# Substitutions in a nanobody designed against a nuclear transport factor 2 family protein

Target, a nuclear transport factor 2 family protein from Micrococcaceae: MGKRREERCLDDLQRLIAVEEIKKLKSRYFRALDKKDWDAFAANFTEDIIFDFTESDSGEDVDKLVHHVYRVEGAIQAAEWARDALGDAVTSHHGHMPDIDIVDEESATGIWSLNDQIWFPDGIEFRYSKLEGYGHYEEKYKKVNGVWKVSMAKFVRHHAVWTVRPN

Starting nanobody, numbered sequentially along the chain: EVQLVESGGGLVQPGGSLRLSCAASGFTFGDYSMSWVRQAPGKGLEWVSYILSKTNLTNYADSVKGRFTISRDNSKNTLYLQMNSLRAEDTASYYCAREYFKFGAFDVWGQGTLVTVSS

Backbone model:
């Protein structure tokens, strides 16, 4: 039982613990988003987080009326953007099959398969009742005062399905 | 009950400036992100700019960036668009719109104000 084996075991355990902590971080982030708990949502991010939407195009039929928000900077600004964007819509965000790499003691990356569903309320002048989105997140994580936080998130949309209101 | 009313349009020479206003009523203006959207004659709608409800974070279409400035005064329930260095291609009806969902959902629209840029 050499020192190299013991150091490798401790390194591997520390790596696995970090992976599990990051999975919990993503779970808290999506739960806060769906609950519209904007303080808890922002708390999952570094203060200077960058959200990158440059590859989030969901369809040209809607694009002339869609904001071209390609970048949102800051945790508070991201929460405000999300609050204003979602309004009273009901959402369900699901992250799957994360590929998480621990780069060093204080940094990591992750790729998450994603699907989301957004239900728009009745009684608004909007012809769609639902959006289903499919894609992935490419994320970076940073450890801040011993706590993992998201420092960059890029959403890459592969497909979107818009449901027209039944009436 | 919920209304948006634009004003400030008119005829202006190329290189000139105009300031558009949008008066909001019937809802809590400070809770909503707001946009300007324009429609050139014979063309479809083009998003121009947005401003967030609280922090006043803004964004602009590439075609107007550096020339147009969106702002708001939540105490007066008013949205503004300062348009500088106007060009012939800025000729359009300009609409104030309340954002519900940034990916294509504007649930309240004004009637529009016409801006004509012509010598």
């Amino acid at each position: 039982m050499g020192k190299r084996r013991e150091e490798r075991c401790l390194d591997d355990l520390q790596r696995l613990i970090a992976v599990e902590e990051i999975k919990k971080l993503k779970s808290r982030y999506f739960r806060a988003l769906d609950k519209k708990d904007w303080d808890a949502f922002a708390a999952n991010f570094t203060e200077d987080i960058i959200f990158d939407f440059t590859e989030s195009d969901s369809g040209e039929d809607v694009d002339k009326l869609v904001h071209h928000v390609y970048r949102v900077e800051g945790a508070i600004q991201a929460a405000e953007w999300a609050r204003d964007a979602l309004g009273d819509a009901v959402t369900s965000h699901h992250g799957h099959m994360p590929d998480i790499d621990i780069v060093d003691e204080e940094s990591a990356t992750g790729i998450w398969s994603l699907n989301d569903q957004i239900w728009f309320p009745d009684g608004i002048e909007f012809r769609y009742s639902k959006l289903e989105g499919y894609g992935h997140y490419e994320e970076k994580y940073k450890k801040v005062n011993g706590v993992w936080k998201v420092s960059m998130a890029k959403f890459v949309r592969h497909h979107a399905v818009w449901t027209v209101r039944p009436n | 009950e919920v209304q948006l009313v634009e004003s400030g349009g008119g005829l202006v020479q190329p290189g000139g400036s105009l300031r558009l206003s949008c008066a909001a009523s019937g809802f809590t203006f400070g809770d909503y992100s707001m946009s300007w959207v324009r429609q050139a004659p014979g063309k479809g709608l083009e998003w121009v700019s947005y401003i967030l409800s609280k922090t006043n974070l803004t964004n602009y279409a590439d075609s107007v960036k550096g020339r147009f400035t969106i702002s708001r005064d939540n105490s007066k329930n008013t949205l503004y668009l300062q348009m500088n260095s106007l060009r012939a291609e800025d000729t359009a009806s300009y609409y104030c719109a309340r954002e519900y969902f940034k990916f294509g959902a504007f649930d309240v629209w004004g009637q529009g104000t016409l801006v004509t840029v012509s010598s």

All structures and outcomes here come from computational prediction, without experimental testing.

## CDR3 and the target surface around Asp88

The first variant carries Y100R in CDR3, where the binder's Tyr100 rests against target Asp88, Pro121 and Ile124. With this swap, the nanobody is predicted to be a much stronger binder. Arg100 forms a salt bridge with Asp88, and binder Ser33 gains a hydrogen bond to target Asp84. An exposed carboxylate probably suits a positive partner better than an aromatic ring. This variant becomes the running best.

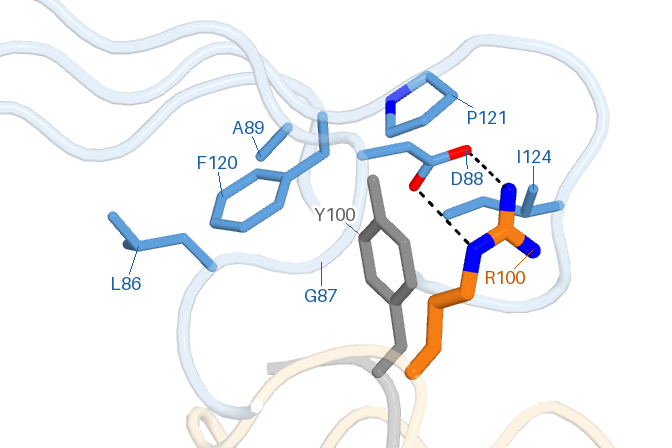
Y100R near target Asp88, Pro121 and Ile124, with the old side chain gray, the new one orange and target residues blue. Only one of the repeated predictions is pictured each time, with dashes for its possible hydrogen bonds; the description keeps to bonds found in a majority of the models.

L52S and F101I replace CDR2 Leu52, which lies against target Glu80 and Trp81, and CDR3 Phe101, which sits among target Leu86, Gly87, Ala89, Phe120, Pro121 and Ile124. When both are introduced, the modelled complex is weaker. Ser52 hydrogen-bonds to Glu80 but leaves Trp81, and Ile101 reaches only Phe120 and Pro121. Reduced nonpolar contact at either site could be responsible.

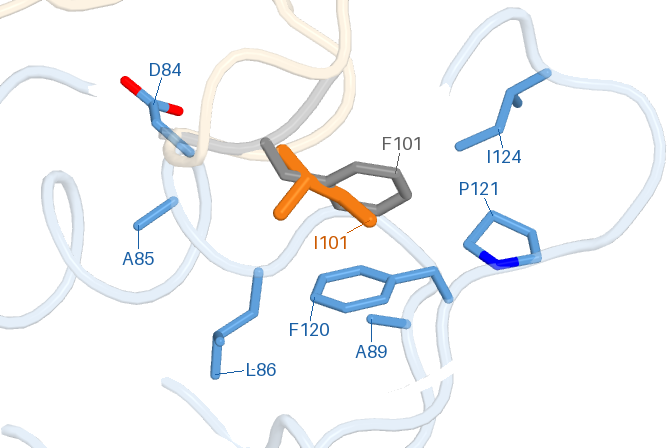
F101I with target Leu86, Ala89, Phe120, Pro121 and Ile124.

## The target helix at Glu80–Asp84 and its flanks

S33R, K54Y, R100L and A105E span the three CDRs. Ser33 hydrogen-bonds to target Asp84, Lys54 contacts Glu80 near Arg83, Arg100 pairs with Asp88, and Ala105 touches Phe126. The predictions indicate that this set hurts binding badly. The binder moves, with Arg33 pairing with Asp84, Tyr54 meeting Arg83, Leu100 meeting Phe126 and Glu105 meeting Leu65. Losing the Asp88 salt bridge is one plausible cause.

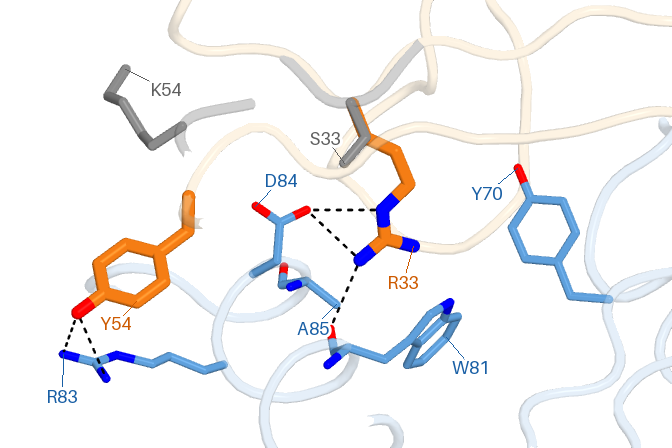
S33R and K54Y near target Trp81, Arg83 and Asp84, with the old binder overlaid on the new pose.

S33I and F101Y alter the serine bonded to target Asp84 and the ring lodged between target Leu86 and Phe120. Following these substitutions, the computed complex is less stable. The pose changes, and although Tyr101 hydrogen-bonds to Asp88, Ile33 only grazes Asp84. Isoleucine has no hydroxyl to offer that carboxylate, which may explain the decline.

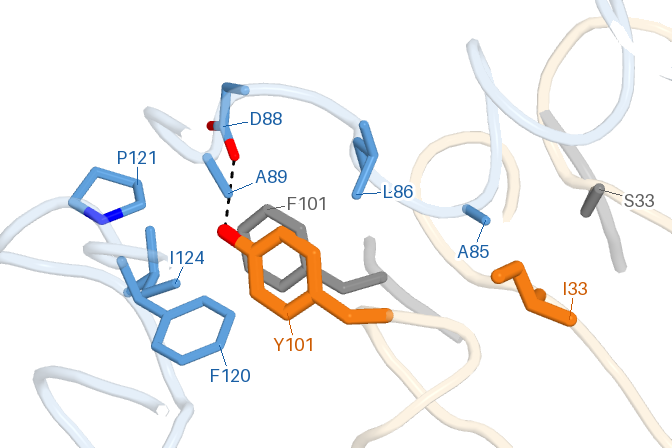
F101Y and S33I, with target Leu86, Asp88, Phe120 and Ile124.

K54R and A105F change the lysine beside target Glu80 and Arg83 and the alanine on target Phe126. Under this pair, predicted binding is better. Arg54 still sits near the like-charged Arg83, but Phe105 extends across Ile124, Glu125 and Phe126, and binder Asp31 gains a salt bridge to Arg83. The broader packing and added ion pair may both help. Both substitutions join the running best.

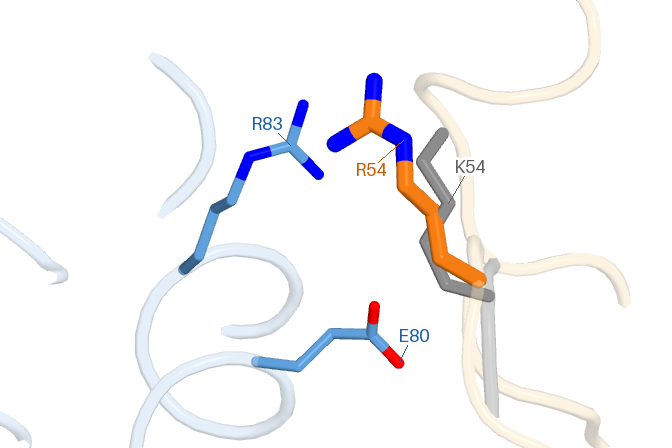
K54R beside target Glu80 and Arg83.

## CDR3 and the nonpolar patch around Phe120 and Phe126

S35G and F101R replace CDR1 Ser35, in marginal contact with target His67, and the phenylalanine against target Leu86 and Phe120. With these swaps, the nanobody is expected to be a far weaker binder. No reliable binding arrangement emerges, so new contacts cannot be assigned. A charge in the largely nonpolar site of residue 101 is a reasonable suspect.

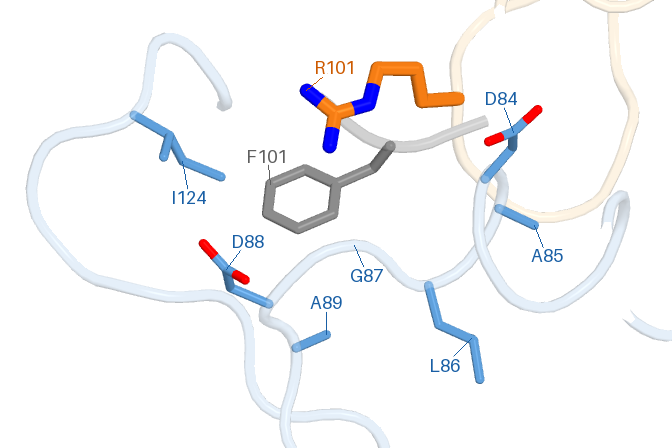
F101R with target Leu86, Asp88, Ala89 and Ile124.

G104T and F105N act on Gly104, which brushes target Leu65 and Val66, and Phe105, which covers target Ile124 to Phe126. When they are introduced, the predicted complex is much weaker. Thr104 meets Phe126 and Trp162, while Asn105 turns to Val62. Binder Thr55 also loses its hydrogen bonds to target Glu80. The loop may need glycine's flexibility, a nonpolar residue 105, or both.

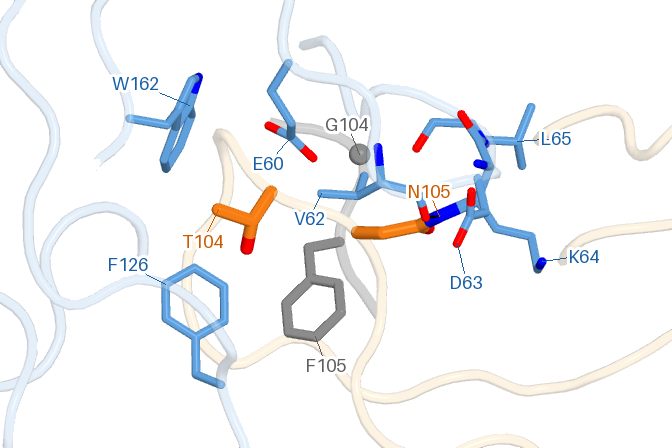
F105N and G104T near target Val62, Phe126 and Trp162, with the old binder overlaid on the new pose.

R100P and F101H replace the binder's partner for target Asp88 and the adjacent ring on target Leu86 and Phe120. In the model, this pair appears to hurt binding. The binder repositions, with Pro100 on Phe126 and His101 touching Phe120 and Phe126 and hydrogen-bonding to the Ala85 backbone. These contacts apparently cannot replace the lost salt bridge and wider packing.

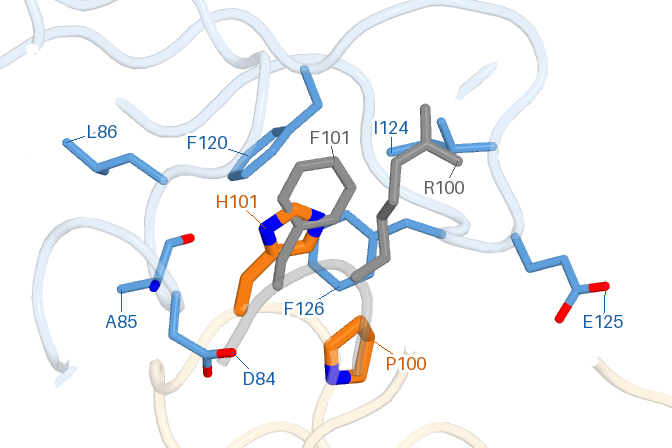
F101H and R100P with target Ala85, Phe120 and Phe126.

## CDR2 and CDR3 on either side of Asp84

S53E and F101Y change CDR2 Ser53, which hydrogen-bonds to target Arg83 and Asp84, and again the ring on target Phe120. Following these substitutions, the modelled complex is far less stable. Tyr101 again bonds to Asp88. Glu53 pairs with Arg83 but lies close to Glu80 and Asp84, so repulsion between carboxylates is the likelier cause.

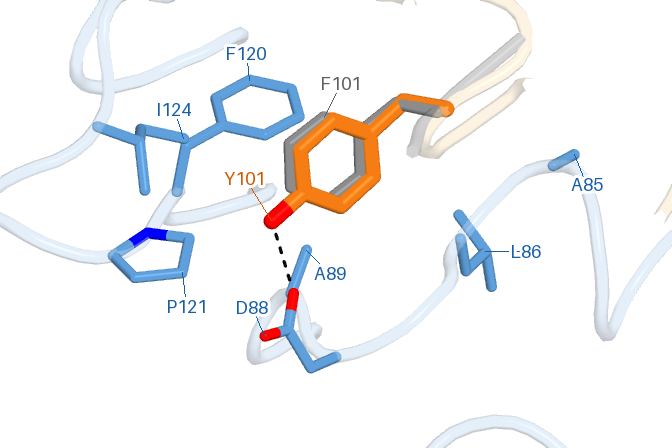
F101Y with target Leu86, Asp88, Phe120 and Ile124.

N59T, F101Y, K102A and F105L come together. Asn59 bonds to the backbone of target His68, Phe101 occupies its nonpolar patch, Lys102 lies along target Trp81, Asp84 and Ala85, and Phe105 covers Ile124 to Phe126. Under this combination, computed binding is better. Thr59 rests on Val69, Ala102 on Ala85 and Leu105 on Phe126, while Tyr101 keeps most of the ring's packing and bonds to Asp88. No single substitution can be credited, but the earlier declines with Tyr101 now seem attributable to its companions. All four enter the running best.

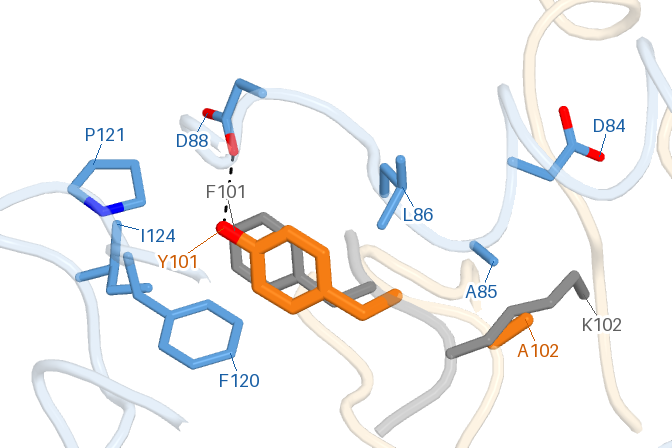
F101Y and K102A with target Asp84, Ala85, Asp88 and Phe120.

## CDR3 between Ala85, Leu65 and Trp162

Y32F and A102I replace CDR1 Tyr32, which skims target Asp84, and Ala102, which touches target Ala85. With these swaps, the predicted binder is much weaker. Phe32 remains peripheral, but Ile102 moves to Leu65, Phe120 and Trp162, and binder framework residues Val37 and Leu45 lose target Leu65 as the pose shifts. Since lysine fits at 102, isoleucine's branching may matter more than its size.

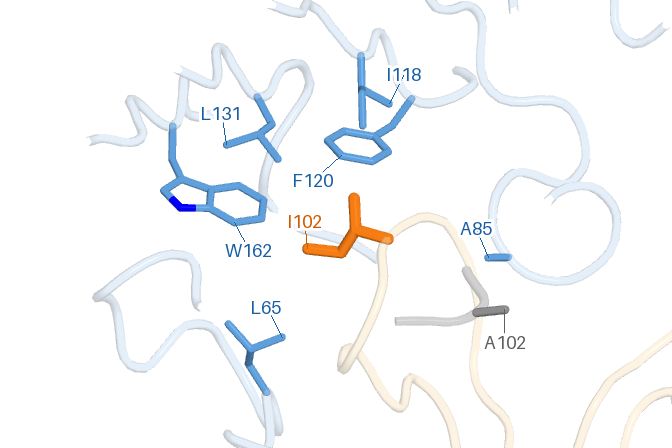
A102I near target Leu65, Ala85, Phe120 and Trp162, with the old binder overlaid on the new pose.

R54Y and G104W affect Arg54, on target Glu80 and near Arg83, and Gly104, barely within reach of target Leu65 and His67. When both are introduced, the computed complex is weaker. Tyr54 stays on Glu80, and Trp104 reaches Ile118, Phe120, Phe126, Leu131 and Trp162. However, binder Trp47 loses a backbone hydrogen bond to target Lys64. Bulk at 104 may gain local packing at the expense of the fit elsewhere.

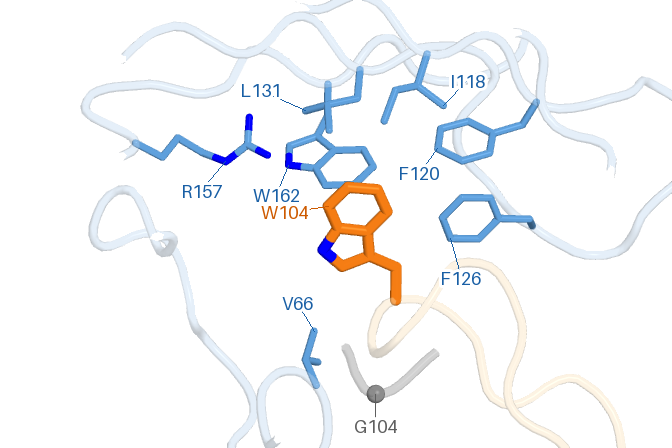
G104W near target Ile118, Phe120, Phe126, Leu131 and Trp162, with the old binder overlaid on the new pose.

S35F, L52V, A102K and F103N are combined. Ser35 grazes target His67, Leu52 lies on Glu80, Trp81 and Asp84, Ala102 touches Ala85, and Phe103 contacts Phe126 and Trp162. The predictions suggest that this set hurts binding severely. In a shifted pose, Phe35 meets Val66 and His68, Val52 leaves the helix, and Asn103 loses Phe126. Lys102 regains its earlier packing, so the other three are likelier causes.

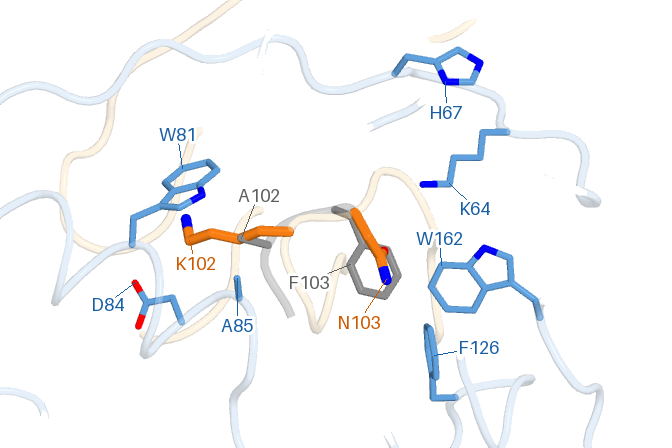
F103N and A102K with target Lys64, Trp81, Asp84, Ala85 and Trp162.

## The interface rim, the helix face and the His67 loop

G30D and L105V change CDR1 Gly30, which has no consistent target contact, and Leu105, which rests on target Phe126. Following these substitutions, the predicted complex is more stable. Asp30 only approaches Arg83, and Val105 keeps Phe126. Binder Asn56 and Ala102 gain backbone hydrogen bonds to target Gln77 and Asp84, respectively, but the substituted residues' own contacts do not explain the improvement. Both are carried into the running best.

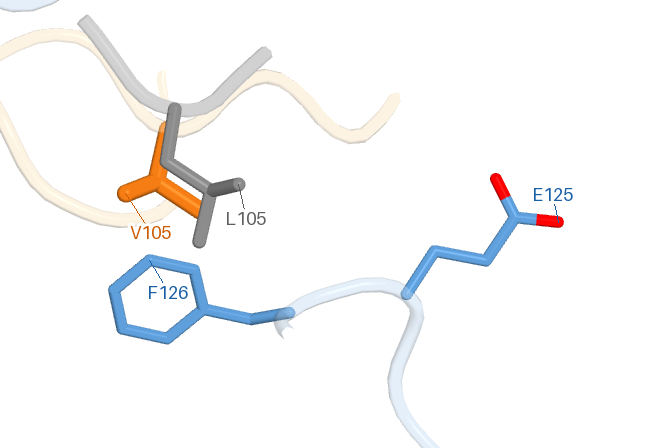
L105V beside target Glu125 and Phe126.

L52A alone shortens the leucine lying across target Gln77, Glu80, Trp81 and Asp84. Under this substitution, modelled binding is worse. Ala52 barely reaches Asp84, and binder Ser33 and Ser53 lose hydrogen bonds to target Asp84 and Arg83, respectively. Leucine probably both covers the helix and positions its polar neighbors, consistent with the serine and valine variants.

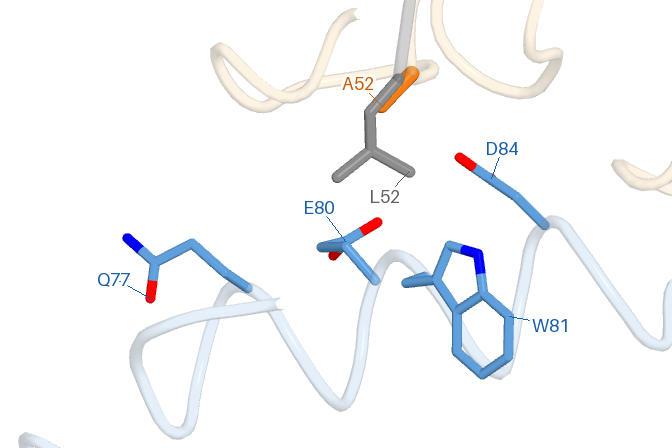
L52A with target Gln77, Glu80, Trp81 and Asp84.

T55R and Y101L replace CDR2 Thr55, hydrogen-bonded to target Gln77 and Glu80, and Tyr101, which fills the nonpolar patch and bonds to target Asp88. With these swaps, the nanobody is predicted to be a weaker binder. Arg55 forms a salt bridge with Glu80 in place of threonine's hydrogen bonds, and Leu101 loses Asp88, Ala89 and Ile124. Either loss could outweigh the new ion pair.

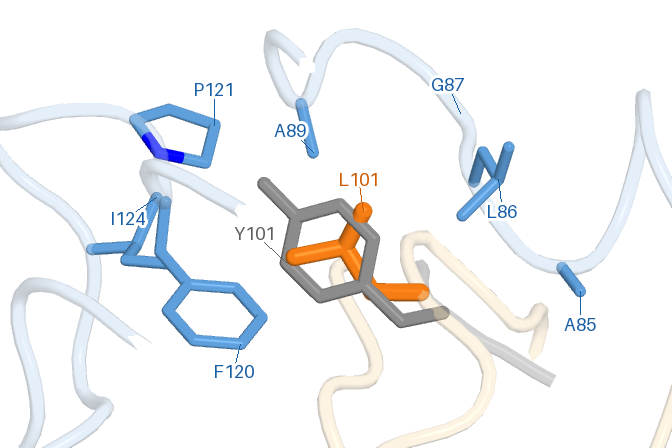
Y101L with target Leu86, Ala89, Phe120 and Ile124.

Y32H and Y50F alter Tyr32, at the margin of target Asp84, and CDR2 Tyr50, which lies against target His67, Val69 and Trp81. When they are introduced, the computed complex is about as tight as before. His32 stays marginal and Phe50 keeps the same contacts, suggesting that neither hydroxyl matters much. The running best is unchanged.

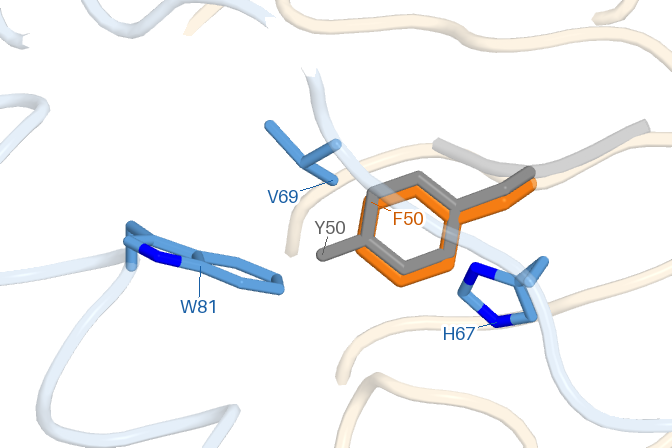
Y50F with target His67, Val69 and Trp81.

## Final design and the target's preferences

The best design overall carries G30D, K54R, N59T, Y100R, F101Y, K102A and A105V. It is predicted to bind far better than the start, with a confidently modelled interface.

Final nanobody: EVQLVESGGGLVQPGGSLRLSCAASGFTFDDYSMSWVRQAPGKGLEWVSYILSRTNLTTYADSVKGRFTISRDNSKNTLYLQMNSLRAEDTASYYCARERYAFGVFDVWGQGTLVTVSS

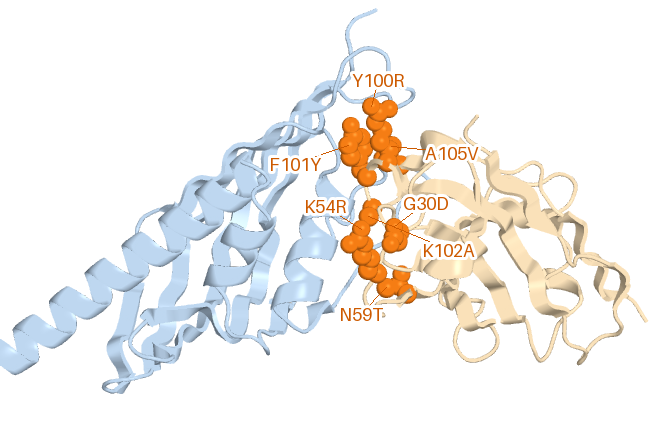
The final complex, with the target pale blue, the binder pale orange and side chains that differ from the start shown as orange spheres.

The predictions favor arginine at binder position 100, opposite target Asp88, and leucine at 52, across the helix at Trp81. These are the only preferences tested by single substitutions. Combined variants point to tyrosine or phenylalanine at 101 for the Leu86–Phe120 patch, and to small hydroxyl residues at 33, 53 and 55 for hydrogen bonds along the helix. They also favor an aromatic ring at 50, phenylalanine at 103, alanine or lysine at 102, glycine at 104 and a nonpolar residue at 105 against target Phe126. Binder framework residues Val37, Leu45 and Trp47 complete the interface around target Leu65.

The predictions disfavor a shorter side chain at 52 and, less certainly, an acid at 53, a charged or aliphatic residue at 101, branching at 102 and bulk at 104. New salt bridges or added packing do not appear to pay when they displace existing contacts.